# Substitutions in a nanobody directed at the DisA DAC domain

A loop phenylalanine, surrounded by binder side chains, was the most distinctive residue of this site on the DAC domain of DisA, the DNA integrity scanning protein of Clostridium botulinum. Nothing was measured in the laboratory: all structures and outcomes were computed.

Target sequence: DKELMNILKIMAPGTPLREGLENILRAKTGGLLILGDSDQILKLVDGGFKINSEYSPSYVYELAKMDGSIVLSSDLKKILCANAQLIPDSSIPTFETGTRHRTADRVAKQTGAIVIAISQRRNIITVYKGGIKYVLRDS

Starting nanobody: QLQLVESGGGLVQAGGSMRLSCAASGFTLNHPSGWHRQAPGKQRELVAKIDRGETEYDDSVKGRFTISRDNTKNTVYLQMNSLKVEDTAVYYCAAFGERYPLYREYWGQGTQVTVSS

This is the structural model for those sequences.
């Protein structure tokens, strides 16, 4: 399945994305990241700080300390903004109970983008894409 | 053809009972599984969820609705008792299929439940 292989590829141990996510887990701050810069995605982004820097695992570690989300470019090479609120259509159904995870699931369904929610309390990283859910570090 | 097929909906008088069924075809049910509903002019809402034996219900249906699963029939059920006119809605089954390490969410087409006074 092409969707499965793409998610596994970008999430593989040793990738810059995976390293950044693990840094955020270590920081125990939680996180919300959306991967993509299409017009459909950007229409859902409200507020935040324009960053426009090269992607770095250490940068997302620091940026995740703020509330809100981090928006990465579609090629995963740039951090576009941080501290941004994602505003998905609230009518999109989700099984998730927490605000961060509900938002992530809805945005992923609405836009088709990969959205990543990080829970420090459960020590897990959850990846959402169009109704597909991939869970790392499930205890 | 991977799908969820709902059945059991229809017309029922207030105070009555109805059982909805949702059978998975082409994949094995994983967790969670559940039922959502959408009344005219309202947003779709989670009604009941079952996750590895743990059940969760919307406050408006607690004590009246029961979700259960039969893994041998690959089916999730919603038993609805003491039905009220306010329960009138299209009921949608949703469930994750087993596909380690990825879990795909499937949705049924919906089944109408109409509660008359």
């Amino acid at each position: 399945d092409k969707e499965l292989m793409n998610i596994l590829k970008i999430m593989a141990p040793g990738t810059p994305l995976r390293e950044g996510l693990e840094n955020i887990l270590r920081a125990k701050t939680g996180g919300l990241l959306i991967l993509g810069d299409s017009d459909q995605i950007l229409k859902l982004v409200d507020g935040g700080f324009k960053i426009n820097s090269e992607y770095s695992p250490s940068y997302v570690y620091e940026l995740a300390k703020m509330d809100g989300s981090i928006v990465l470019s579609s090629d995963l090479k740039k951090i576009l903004c941080a501290n941004a609120q994602l505003i998905p259509d609230s009518s999109i159904p989700t099984f998730e109970t927490g605000t961060r995870h509900r938002t992530a699931d809805r945005v992923a369904k609405q836009t088709g983008a990969i959205v990543i929610a990080i829970s420090q309390r459960r020590n897990i990283i959850t990846v959402y894409k169009g109704g597909i859910k991939y869970v790392l570090r499930d205890s | 053809q991977l799908q969820l097929v709902e059945s059991g909906g229809g017309l029922v008088q207030a105070g009555g009972s109805m059982r909805l069924s949702c059978a998975a075809s082409g994949f094995t049910l994983n967790h969670p599984s559940g039922w959502h509903r959408q009344a005219p002019g309202k947003q779709r809402e989670l009604v009941a969820k079952i996750d590895r034996g743990e059940t969760e219900y919307d406050d408006s249906v607690k004590g009246r609705f029961t979700i259960s699963r039969d893994n041998t029939k690959n089916t999730v059920y919603l038993q609805m008792n003491s039905l009220k006119v306010e329960d009138t809605a299209v009921y949608y089954c949703a469930a994750f299929g087993e596909r380690y390490p990825l879990y795909r969410e499937y949705w049924g087409q919906g089944t109408q439940v109409t509660v008359s006074s």

Numbering ran sequentially along each chain, without an antibody scheme. Target Phe95 was enclosed by binder Pro32, His36, Leu46, Lys49, Ala94, Phe96 and Glu105, while the binder's CDR3 ran along target Gly131 to Tyr134. Each variant was made from and compared with the parent, the highest-ranked design up to that point, which was replaced only where stated.

## R104Y

Binder Arg104, in CDR3, formed salt bridges with target Asp1 and Glu3 and rested on target Ile132. It was changed to tyrosine, and predicted binding declined sharply. The variant could not be placed reliably on the target, leaving no contacts to explain the loss.

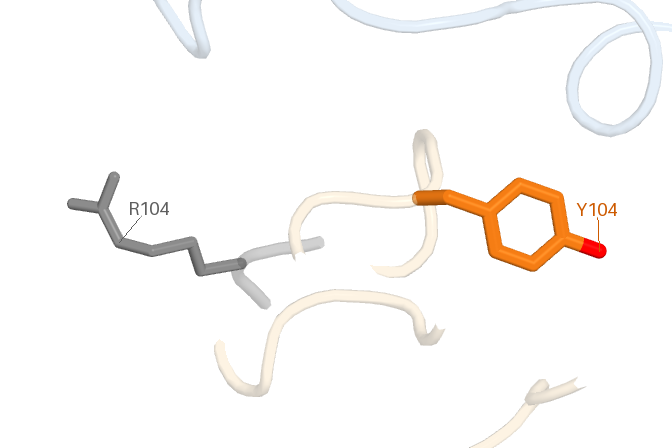
R104Y, with the parent overlaid on the new pose, the old side chain gray and the new one orange; target residues, blue elsewhere, were too distant to draw. The close-ups each come from a single predicted structure, whose polar contacts are dashed; the text follows the consensus of the predictions, so the two can differ.

## P101G

Binder Pro101, in CDR3, lay against target Tyr134. The nanobody bearing P101G was predicted to bind better and became the parent. Glycine only grazed target Lys133, Tyr134 and Val135, and binder Phe96 lost its contact with Lys133 in this model. Since no packing was added, the gain may have come from a freer backbone that let the loop settle along the target strand.

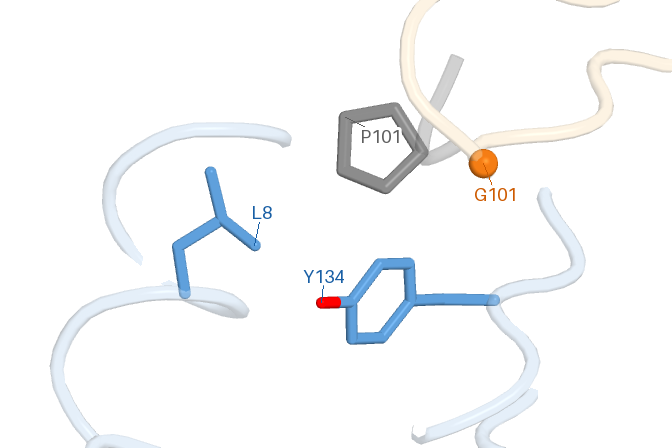
P101G with target Leu8 and Tyr134.

## R104Y in the P101G parent

In the new parent, binder Arg104 still met target Asp1 and Ile132 but no longer paired with Glu3. Applied here, R104Y yielded a slightly tighter predicted binder and was carried forward. Tyrosine gave up the salt bridge and kept the Ile132 contact, a nonpolar surface suited to its ring. The two R104Y variants differed only at position 101, suggesting that the loop needed glycine's flexibility to accommodate tyrosine.

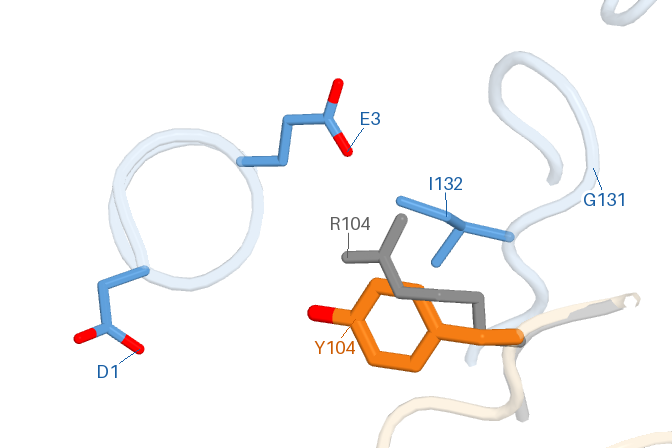
R104Y with target Asp1, Glu3, Gly131 and Ile132.

## P32V

Binder Pro32, in CDR1, bordered target Phe95. The P32V variant was computed to bind about as strongly as the parent. Valine preserved the contact, as befits another small nonpolar residue. Binder His31 gained packing and a hydrogen bond with target Lys133, perhaps offset by binder Arg52 approaching the likewise positive target Arg137.

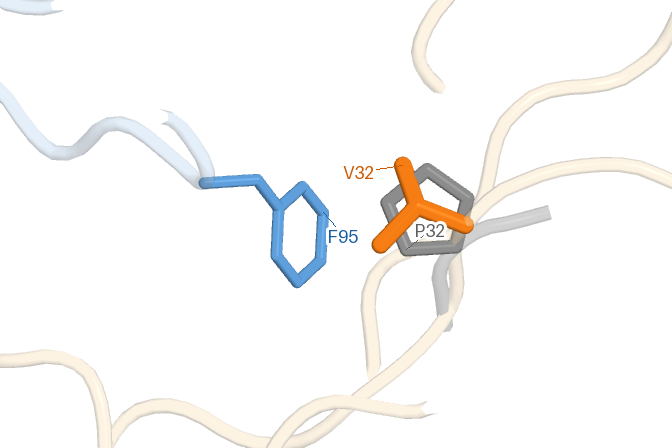
P32V beside target Phe95.

## Y104S

Binder Tyr104, which covered target Ile132, was changed to serine. The result was a steep fall in predicted binding. No dependable pose emerged, but serine was probably too short to cover the isoleucine as tyrosine and arginine had done.

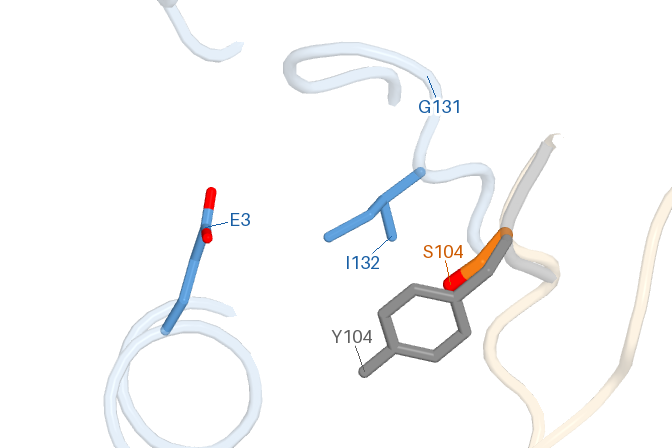
Y104S with target Glu3, Gly131 and Ile132.

## A95I

Binder Ala95, at the base of CDR3, made only glancing contact with target Phe95. With A95I, the nanobody was expected to hold the target less well than the parent. It adopted a different pose, in which isoleucine had no consistent target contact. The bulky, branched side chain may have disturbed the footing of the loop.

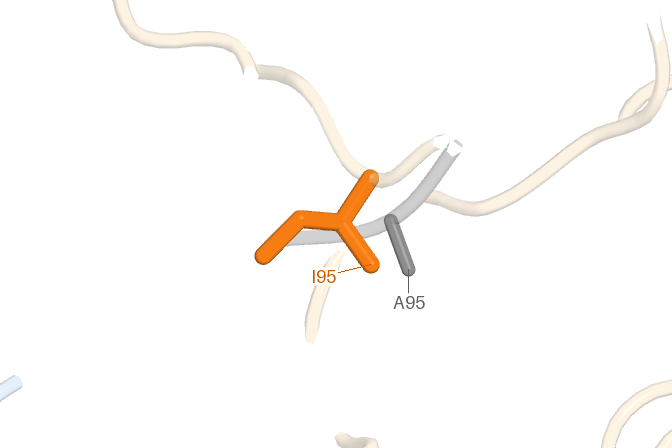
A95I, with the parent overlaid on the new pose and no target residue near enough to draw.

## P32Y

Tyrosine replaced binder Pro32 beside target Phe95, yielding a predicted affinity roughly equivalent to the parent's. The Phe95 contact persisted, binder His31 gained packing and a hydrogen bond with target Lys133, and binder His36 hydrogen-bonded to the backbone of target Thr94. The position evidently had room for an aromatic ring, although the added contacts brought no clear benefit.

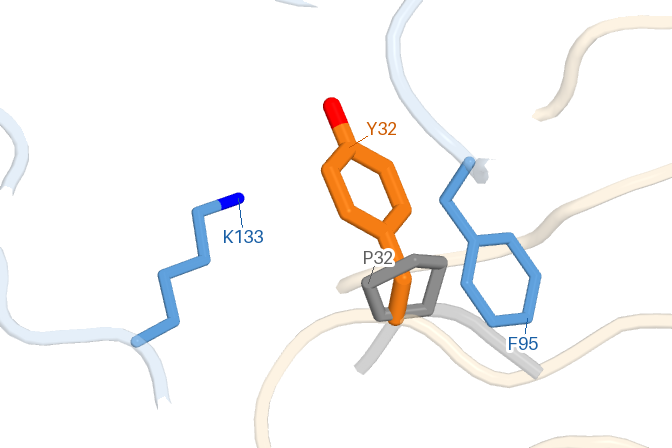
P32Y with target Phe95 and Lys133.

## S33I

Binder Ser33, in CDR1, scarcely reached target Phe95. The S33I variant was modelled as binding less strongly than the parent. Isoleucine engaged Phe95 no better, and binder Leu102 lost its contacts with target Leu4 and Ile132. The extra bulk may therefore have acted indirectly, by shifting CDR3.

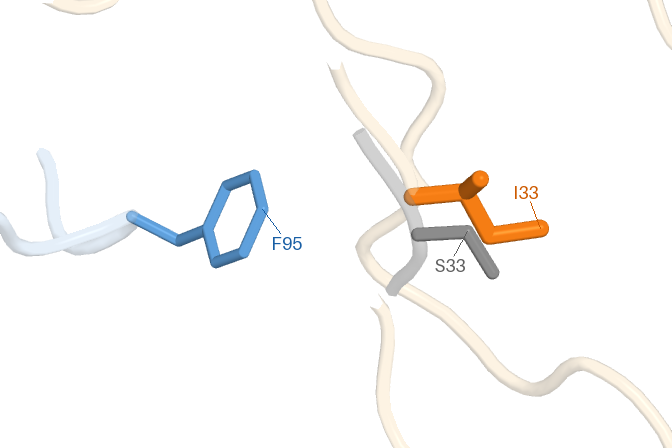
S33I near target Phe95.

## R99H

Binder Arg99, in CDR3, had no persistent target contact in this parent. It was changed to histidine, and predicted binding was essentially unchanged. Histidine also found no lasting partner, while binder Arg52 drew near target Arg137. Position 99 apparently contributed little in this background.

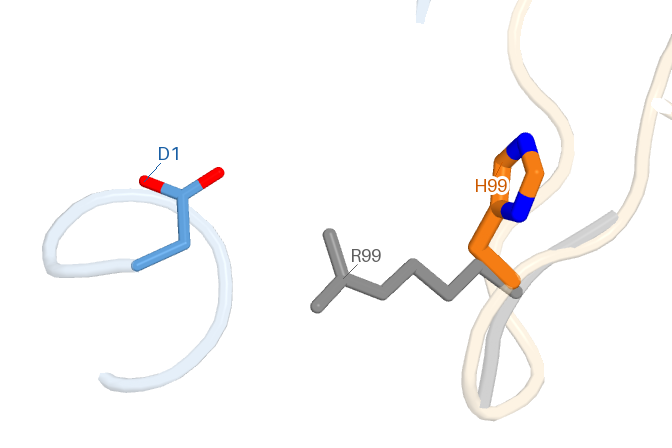
R99H with target Asp1.

## F96M

Binder Phe96, in CDR3, touched both Phe95 and Lys133 of the target. The nanobody bearing F96M was predicted to bind far worse than the parent. Methionine retained only the Phe95 contact, and binder Leu46 parted from Phe95; a new hydrogen bond from binder Tyr104 to target Asp1 did not compensate. A flat, rigid ring probably bridged the target's loop and strand better than a flexible chain could.

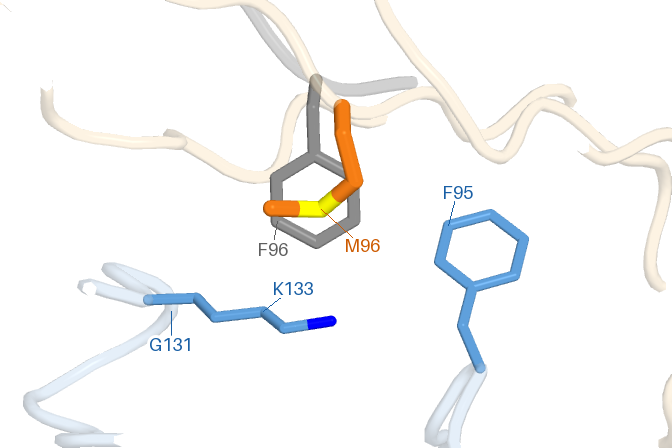
F96M with target Phe95, Gly131 and Lys133.

## Y103L

Binder Tyr103, in CDR3, lay against target Lys133, and their backbones shared a hydrogen bond. Y103L yielded a tighter predicted binder, which became the parent. Leucine kept both interactions, so the contacts did not explain the gain. A smaller nonpolar side chain may simply have fitted more easily beside the lysine's hydrocarbon stem.

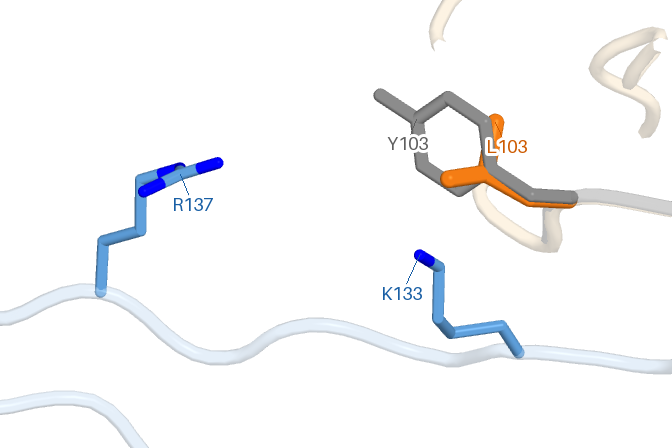
Y103L with target Lys133 and Arg137.

## P32V in the Y103L parent

Binder Pro32 still adjoined target Phe95 when P32V was assessed in this background. The variant's computed binding was about as strong as the parent's. Valine again maintained the contact, and binder Glu105 was no longer close to the similarly charged target Asp105. Proline, valine and tyrosine thus all seemed to supply adequate nonpolar surface here.

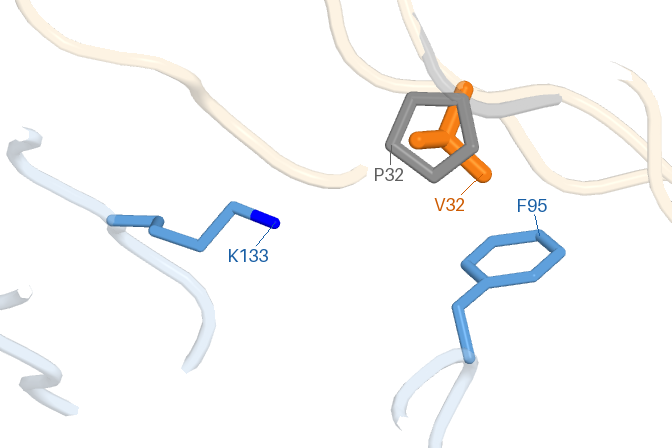
P32V with target Phe95 and Lys133.

## F96Y

Binder Phe96, spanning target Phe95 and Lys133, was changed to tyrosine. Predicted binding stayed about the same. Both contacts survived, and binder Gln43, Glu56 and Tyr100 gained contacts with target Ser90, Thr97 and Asp1, respectively. Taken with F96M, this suggested that the aromatic ring mattered and the hydroxyl was merely tolerated.

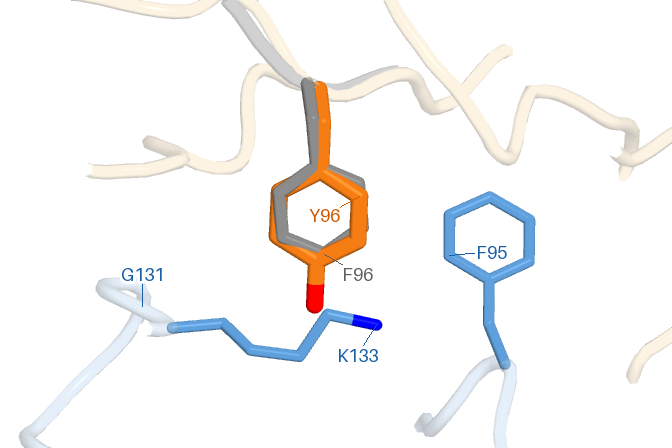
F96Y with target Phe95, Gly131 and Lys133.

## A95S

Binder Ala95 only brushed target Phe95. The nanobody bearing A95S was expected to bind about as well as the parent. Serine remained equally peripheral, while Phe95 exchanged contact with binder His36 for contact with binder Glu105, and binder Tyr100 left target Leu4. Unlike isoleucine, serine was presumably small enough for the base of the loop.

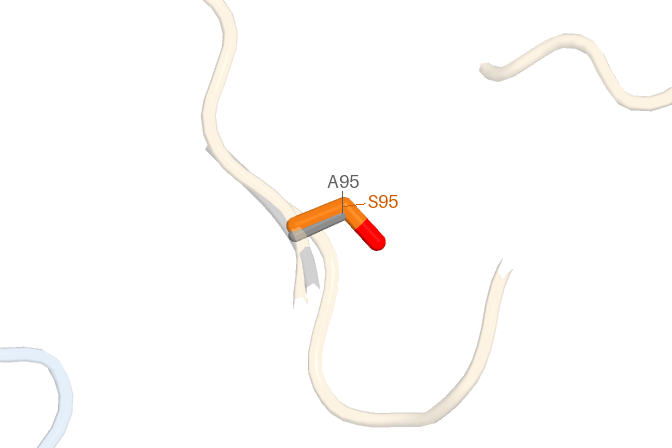
A95S, with no target residue near enough to draw.

## L102Y

Binder Leu102, in CDR3, sat among target Leu4, Ile132 and Tyr134. L102Y yielded a looser predicted binder. Tyrosine kept those neighbours and also reached target Ile7 and Leu8, while binder Gln43 hydrogen-bonded to target Ser90. Despite the wider contact, this hydrophobic patch may have been poorly suited to a larger side chain with a polar tip.

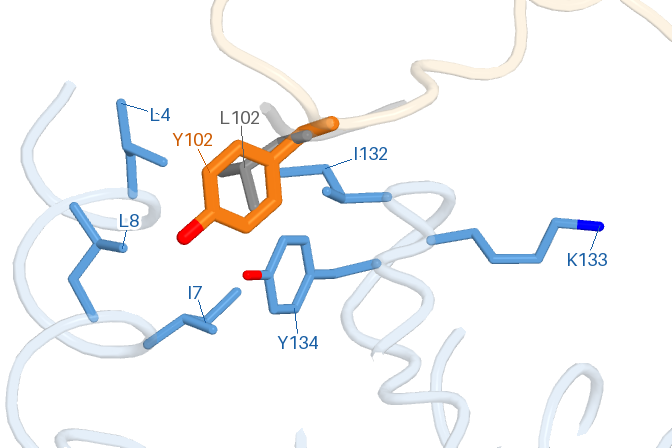
L102Y with target Leu4, Ile7, Leu8, Ile132, Lys133 and Tyr134.

## E105H

Binder Glu105, in CDR3, formed a salt bridge with target Lys109 despite lying near target Asp105. It also rested on target Gly131, with which it shared a backbone hydrogen bond. The E105H variant was predicted to bind far less strongly than the parent. Its placement was uncertain, but histidine, lacking a negative charge, probably forfeited the pairing with Lys109.

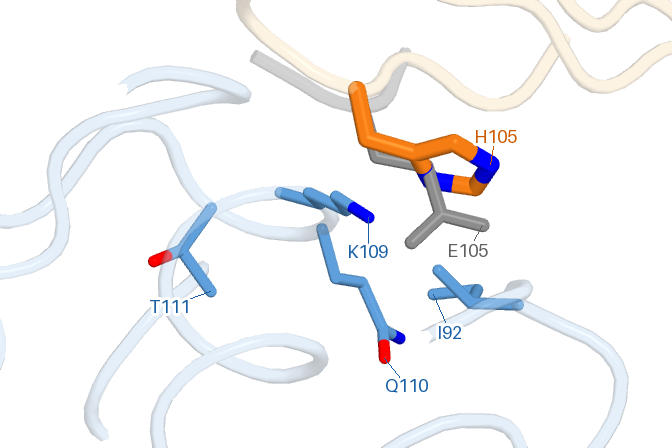
E105H, with the parent overlaid on the new pose, and target Ile92, Lys109, Gln110 and Thr111.

## P101G+Y103L+R104Y

The highest-ranked design carried P101G+Y103L+R104Y. Its predicted binding was far better than that of the starting nanobody, and its interface was modelled with confidence.

Final sequence: QLQLVESGGGLVQAGGSMRLSCAASGFTLNHPSGWHRQAPGKQRELVAKIDRGETEYDDSVKGRFTISRDNTKNTVYLQMNSLKVEDTAVYYCAAFGERYGLLYEYWGQGTQVTVSS

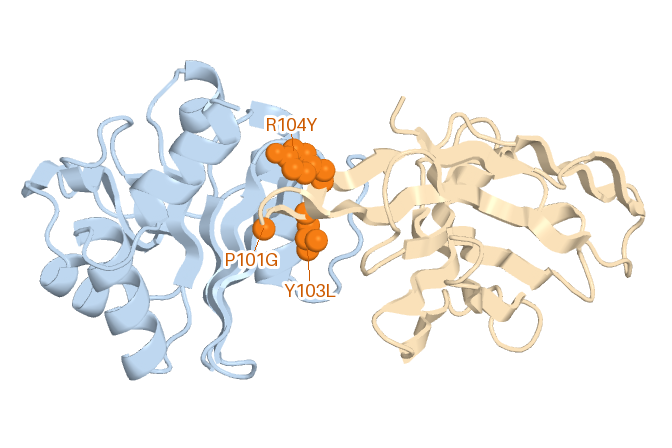
The whole final complex, with the target pale blue, the binder pale orange and the side chains changed by P101G+Y103L+R104Y as orange spheres.

## What the predictions favored

The predictions favored a binder that enclosed target Phe95 while laying CDR3 along the neighbouring strand, with backbone hydrogen bonds to target Gly131 and Lys133. An aromatic ring at binder position 96, either phenylalanine or tyrosine, linked these regions. Binder His36, Leu46, Lys49 and Ala94 also lined Phe95, and binder Arg44 and Trp107 met target Pro93, although none of these was varied. Binder positions 32 and 99 tolerated the substitutions tried.

Within CDR3, the preferred residues were flexible glycine at 101, leucine at 102 for the hydrophobic patch, leucine at 103 against target Lys133, and glutamate at 105 opposite target Lys109. Position 104 appeared to need enough bulk to cover target Ile132, with tyrosine slightly ahead of arginine only once Gly101 was present.

The predictions disfavored isoleucine in place of the small binder residues at 33 and 95, methionine at 96, tyrosine at 102, serine at 104 and histidine at 105. They rewarded side chains that fitted their surroundings, and additional contacts alone did not ensure stronger predicted binding.